# Reading a nanobody interface, mutation by mutation

The target, a condensation domain-containing protein from Mycobacterium marinum (possibly one domain of it): VVLHLDGPLDTEALRAALDDLITRHETLRTRFSTTSEGIGYQDILTPNQANLSWHVVDARGWTPQHLHTAIDEATNYHFDLAAEIPIRATILHTAPHQHVLVLLIHRIAADGWSLGPLARDLDTAYTARLHGHPPAWVPLPVHY

The starting binder, a nanobody: EVQLVESGGGLVQAGGSLRLSCVASGIDIESTSMAWYRQPPGNERDWVATILPDLTIYADSVKGRFTVSRDNAKNTLYLQMNSLEPEDTATYYCWDASNDIWGQGTLVTVSS

Folding the sequences together gives this model.
Amino acid sequence: VVLHLDGPLDTEALRAALDDLITRHETLRTRFSTTSEGIGYQDILTPNQANLSWHVVDARGWTPQHLHTAIDEATNYHFDLAAEIPIRATILHTAPHQHVLVLLIHRIAADGWSLGPLARDLDTAYTARLHGHPPAWVPLPVHY
Amino acid sequence: EVQLVESGGGLVQAGGSLRLSCVASGIDIESTSMAWYRQPPGNERDWVATILPDLTIYADSVKGRFTVSRDNAKNTLYLQMNSLEPEDTATYYCWDASNDIWGQGTLVTVSS
């Protein structure tokens, strides 16, 4: 998903909010591996073990075409699901108070989710972290 | 307690503009995270934009066409919609993130 952010961004709060999202959603901190017999299994990491791929890019002065190419490249990243969690964040700093966030989540982790609930969770977490505390979550539906 | 009332919807031709209003009571919108969502006919509710005290966030599909703003004196959130397309036809809702409260919605119909 591509988000356009207008205004001063607190990157520390945003990073913390993304970590809160990973804590809340087990599938965002799950690696998907195979046994030596070729049988798939899930390795659910603790929040402390999950290491978000976090990339900040200075895109100030870029042409619109250069920016679109970079967004496309970030969007087309290929996950190694056995080695990394299925979420990656790229932040493009496009102007003093303008950013583009490319939040990439592999479909295996996002199956059954829509953009609305994700945006709501991220908004809730970022707002809480701006005020110096963790988010107060509404309980998630049971996952199968 | 917290109530959100949307207004300003209606019928508009493609290429036109509308401004939606969301009047809040029971909260101070200046310090609250607020959002606009829309539900196209027969579809799920979809995120449009969020406004925080110092930051505005837009979905890619509306960037450059839609603008969110506040009037703190009137405790009112606005959505200015320009260059409207038939695909923008939906019921538009405002949402209070902190209390998880929705308005009742206002219908926007964009005709070709």

The target site combines a strand (V2 to D6), the following loop (G7 to L9) and a helical face (G116, A119, R120, D123, Y126, T127, L130). The binder's CDR2 runs along the strand, while its CDR1 and CDR3 meet the helix. Numbering is sequential along each chain, with no antibody scheme.

All structures and binding effects here are computed, and would need experiments to confirm them. Each design mutates the best so far, called the incumbent.

## 1. L55M and I57M

Problem. In CDR2, L55 rests against target L5, D6, G7 and Y126, and I57 against target L5. Does binding get better or worse with L55M and I57M?

Solution. Most likely neither, so the starting binder stays. M55 trades target L5 for L9, and M57 still meets L5. Flexible, greasy methionines seem to be adequate substitutes.

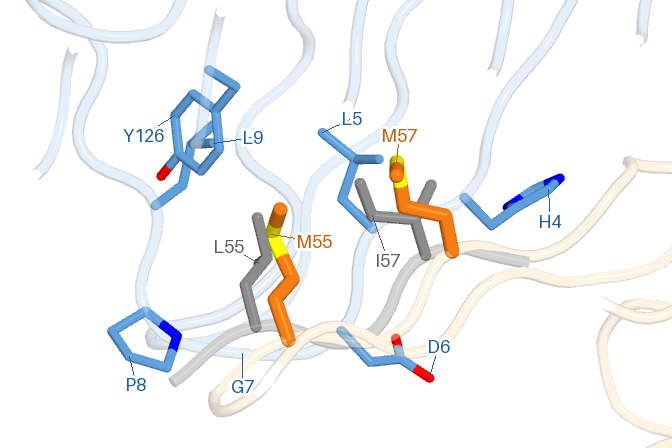
L55M and I57M beside target H4 to L9 and Y126, with old side chains gray, new ones orange and target residues blue. Here and below, any dashes link polar atoms that lie close in one sampled model; the text goes by what most predictions agree on, which may be fewer bonds.

## 2. D54E

Problem. CDR2's D54 leans on target P8. True or false: with D54E, the binder no longer binds as well as the incumbent.

Solution. False; it is predicted to bind about as well, and the incumbent stands. E54 only grazes target D6, G7 and P8, so the longer acid apparently finds nothing useful.

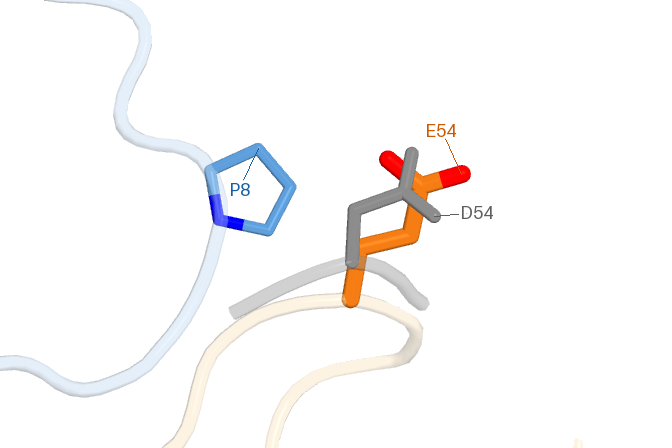
D54E beside target P8.

## 3. A97I

Problem. CDR3's A97 just brushes target D123. Predict the effect of A97I on complex formation.

Solution. Complex formation is predicted to be favoured, and this design becomes the incumbent. I97 lies against target R120 and D123, probably covering side-chain carbons that alanine cannot reach. Binder I57 also gains target L3 and W95 gains G116, while framework Y37 loses target G116 and W47 loses A119.

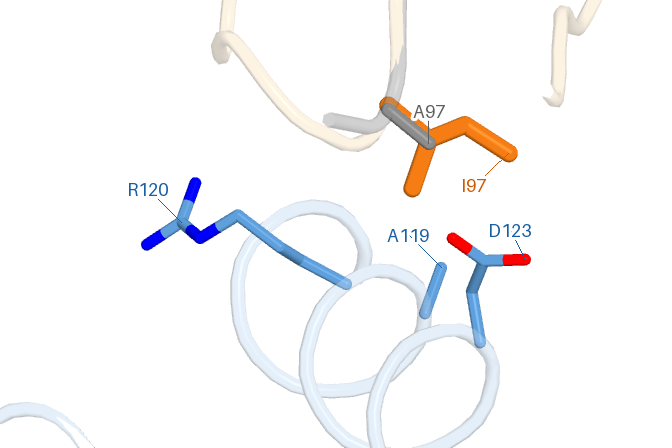
A97I near target A119, R120 and D123, with the old binder laid onto the new pose.

## 4. Y58D and W95A

Problem. CDR2's Y58 shares a backbone hydrogen bond with target H4, and CDR3's W95 covers target G116, A119 and R120. Do Y58D and W95A improve or weaken binding?

Solution. They most likely weaken it greatly, and both are dropped. No reliable pose emerges. Removing the broad tryptophan ring could strip the helix contact, but the aspartate may also be responsible.

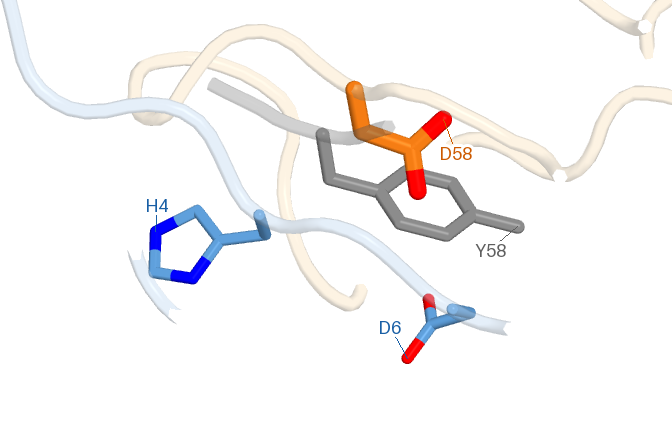
Y58D beside target H4 and D6.

## 5. D54E

Problem. With I97 in place, binder D54 only skims target D6, G7 and P8. True or false: D54E now makes binding weaker than the incumbent's.

Solution. False; predicted binding is about the same, and D54 stays. E54 skims the same residues, suggesting that acid length matters little here.

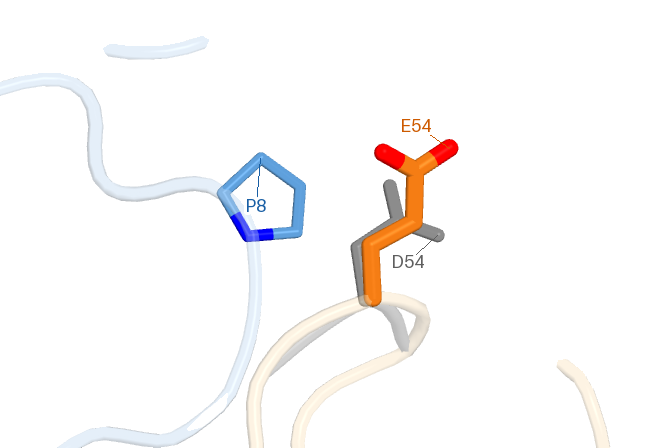
D54E next to target P8.

## 6. I29V

Problem. CDR1's I29 has no lasting contact with the target. What does I29V do to complex formation?

Solution. It is predicted to leave complex formation essentially unaffected, and is not kept. V29 makes no steady contact either, so the lost carbon probably lies outside the interface.

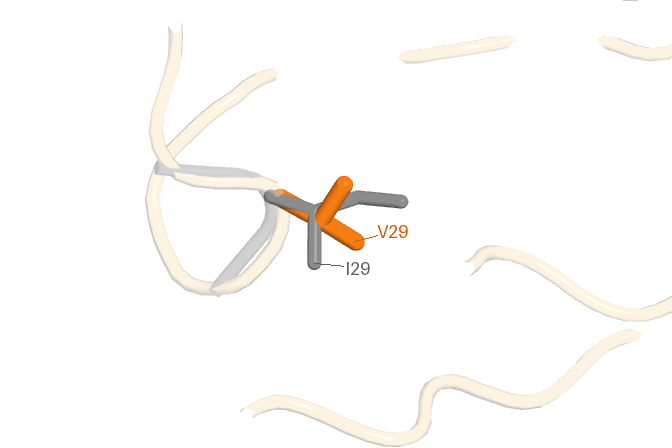
I29V, with no target residue close enough to draw.

## 7. L55V

Problem. Binder L55 now sits against target L5, D6 and G7. Is binding better or worse with L55V?

Solution. Much worse, most likely, so leucine stays. V55 retains only target L5. Valine is shorter and branches next to the backbone, so it probably lacks the reach toward the loop that leucine and methionine share.

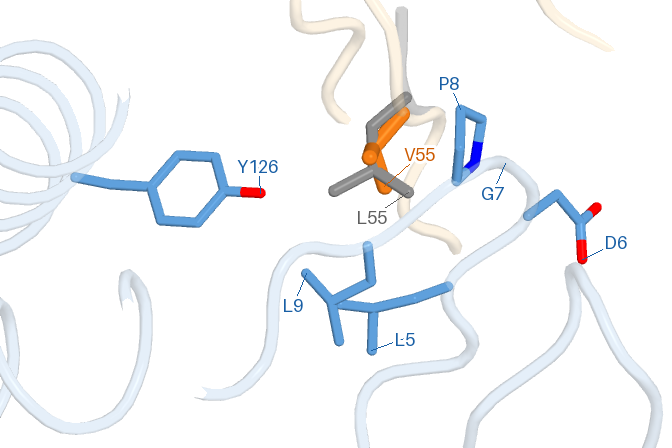
L55V beside target L5 to L9 and Y126.

## 8. I97V

Problem. Binder I97 contacts target R120 and D123. True or false: with I97V, the binder falls behind the incumbent.

Solution. False; it is expected to bind about equally well, and I97 is retained. V97 keeps both contacts, so a compact branched side chain seems sufficient.

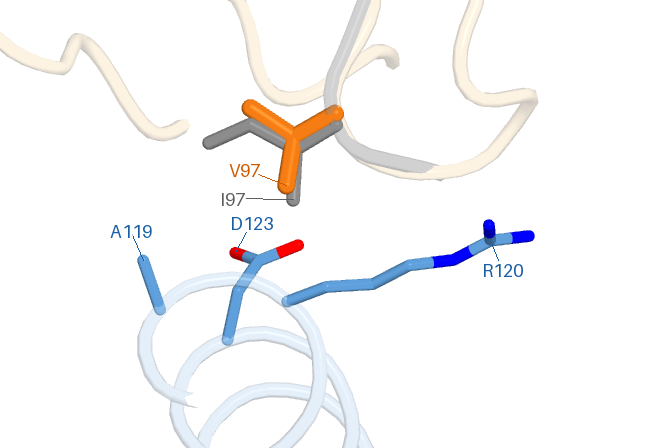
I97V near target A119, R120 and D123.

## 9. L55K and W95S

Problem. Binder L55 meets target L5, D6 and G7, while W95 meets target G116, A119 and R120. Predict how L55K and W95S affect complex formation.

Solution. Complex formation is predicted to be strongly disfavoured, and neither is kept. The binder has no dependable placement. Lysine brings charge to a largely nonpolar contact and serine removes a large ring; either could explain the loss.

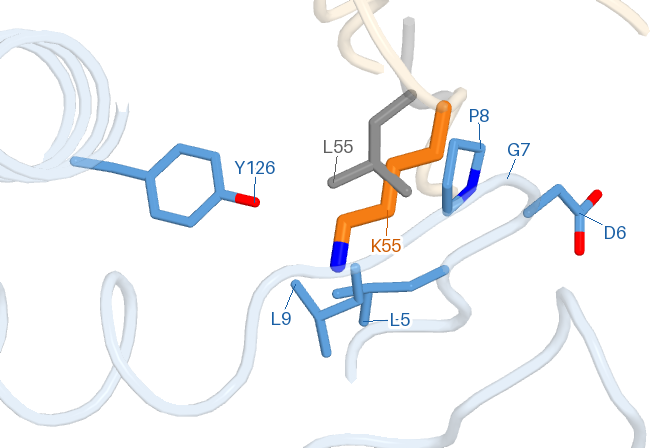
L55K near target L5 to L9 and Y126, with the variant laid onto the earlier design's pose.

## 10. D54N and L55Y

Problem. Binder D54 lightly touches target D6 to P8, and L55 nestles against target L5 to G7. Do D54N and L55Y help or hurt binding?

Solution. They most likely hurt it badly, so the incumbent holds. The model cannot settle on a pose. Tyrosine may be too bulky here, though the charge lost at 54 cannot be ruled out.

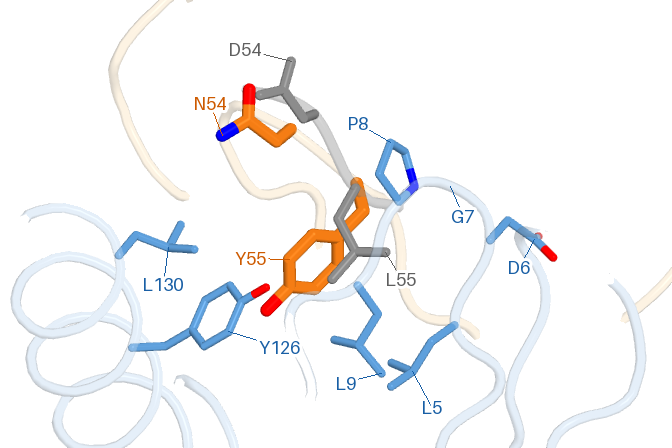
L55Y and D54N beside target L5 to L9, Y126 and L130.

## 11. L52Y

Problem. CDR2's L52 rests on target Y126. True or false: with L52Y, the binder no longer matches the incumbent.

Solution. True; it is predicted to bind far less well, and L52 stays. Yet Y52 hydrogen-bonds to target D123 and touches Y126, T127 and L130. These added contacts do not explain the drop; perhaps the larger ring strains the fit elsewhere.

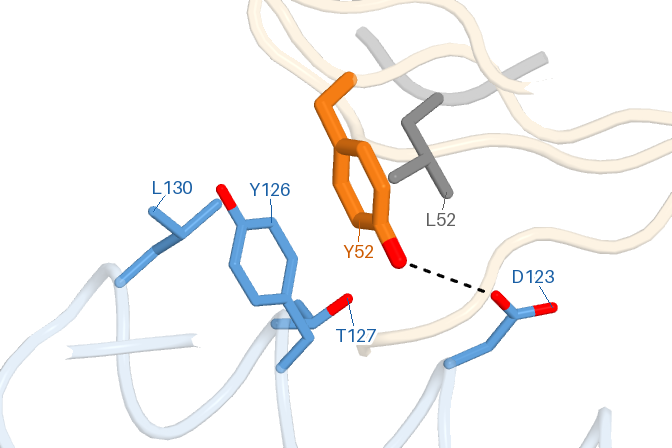
L52Y among target D123, Y126, T127 and L130.

## 12. P53N and S98A

Problem. CDR2's P53 has no steady target contact, and CDR3's S98 brushes target R120 and D123. Predict the effect of P53N and S98A on complex formation.

Solution. Complex formation is predicted to be favoured, and both mutations enter the incumbent. N53 grazes target L130, and A98 grazes R120. Binder D54 settles against target P8, and I97 gains a backbone hydrogen bond to target R120. Replacing proline may relax CDR2, but this design cannot separate the two effects.

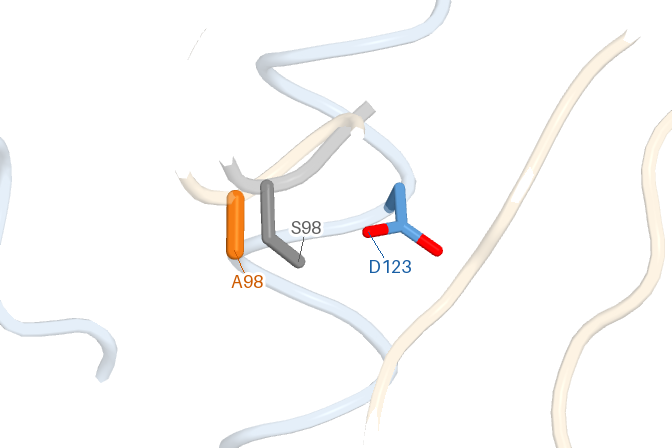
S98A near target D123.

## 13. A98S

Problem. Binder A98 makes only glancing contact with target R120. Does binding get better or worse with A98S?

Solution. Most likely neither, so A98 remains. S98 brushes target R120 and D123, and framework D60 gains contact with target H4. Since restoring serine changes little, P53N probably supplies most of the preceding gain.

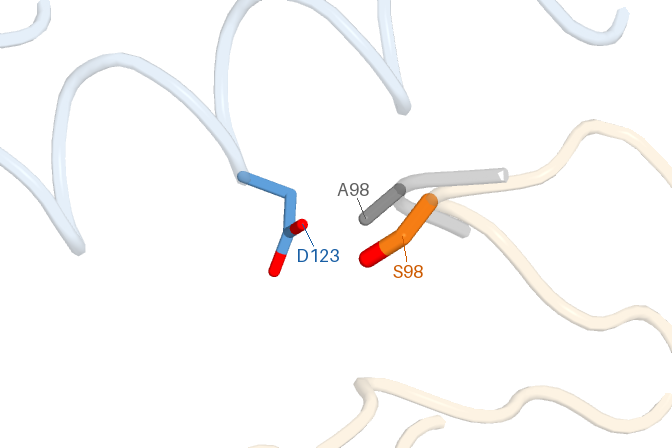
A98S near target D123.

## 14. S33R

Problem. CDR1's S33 hydrogen-bonds to target D123. True or false: with S33R, the binder binds less well than the incumbent.

Solution. True; predicted binding is far weaker, and serine stays. R33 forms a salt bridge with target D123 and binder D60 gains contact with target H4, but I97 loses its backbone hydrogen bond to target R120. The long arginine may crowd the helix despite its complementary charge.

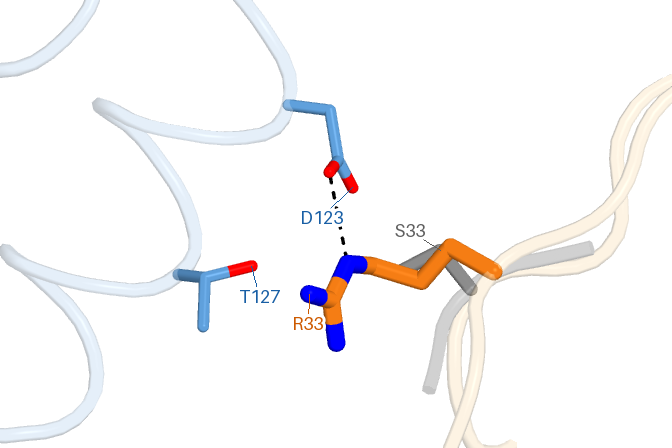
S33R beside target D123 and T127.

## 15. I97W

Problem. Binder I97 lies against target R120 and D123, with a backbone hydrogen bond to R120. What does I97W do to complex formation?

Solution. Complex formation is predicted to be disfavoured, and the mutation is dropped. W97 merely grazes target D123 and loses R120. The ring is probably too large for a spot that suits isoleucine and valine.

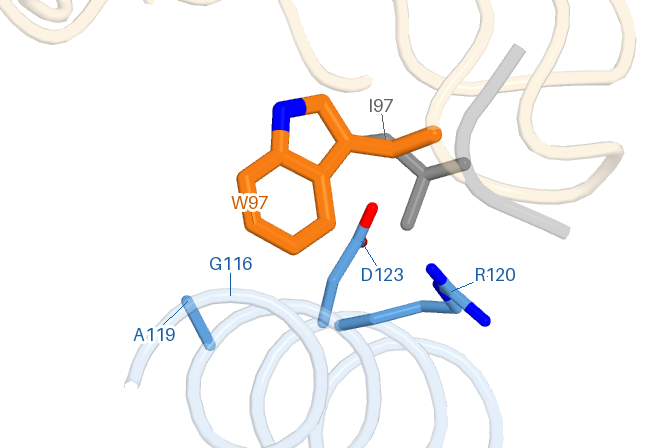
I97W near target G116, A119, R120 and D123.

## What this target wants

The best design is number 12, carrying P53N, A97I and S98A: EVQLVESGGGLVQAGGSLRLSCVASGIDIESTSMAWYRQPPGNERDWVATILNDLTIYADSVKGRFTVSRDNAKNTLYLQMNSLEPEDTATYYCWDIANDIWGQGTLVTVSS

It is predicted to bind far better than the starting nanobody, with moderate confidence in the modelled interface.

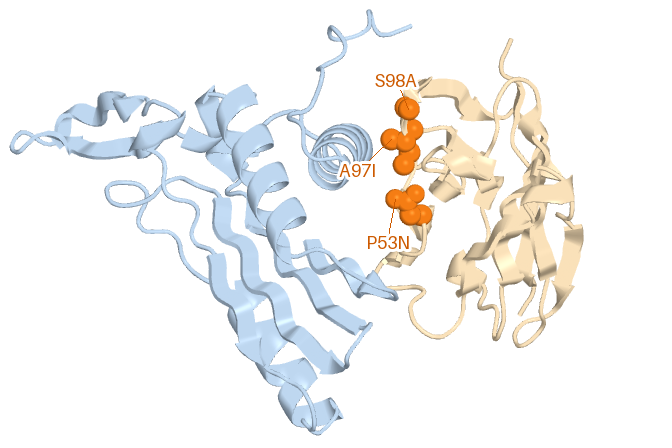
The whole final complex, with the target pale blue, the binder pale orange and side chains that differ from the start as orange spheres.

Along the target strand, the predictions favour keeping the backbone hydrogen bonds from binder T56 and Y58 to target D6 and H4. Binder W47 and I57 cover target L3, while D60 and K63 meet target H4. Binder position 55 appears to need a nonpolar side chain with leucine's reach, and 53 probably does better with asparagine than proline.

On the helix, the predictions favour a small hydrogen-bonding serine at binder 33 for target D123, leucine at 52 for target Y126, and isoleucine or valine at 97 for target R120 and D123. Binder D100 keeps its salt bridge to R120. W95 also covers that arginine and looks worth keeping, although it is never mutated alone.

The predictions argue against shortening binder position 55 or adding bulk at 33, 52 or 97, even when the larger residue offers a new hydrogen bond or salt bridge.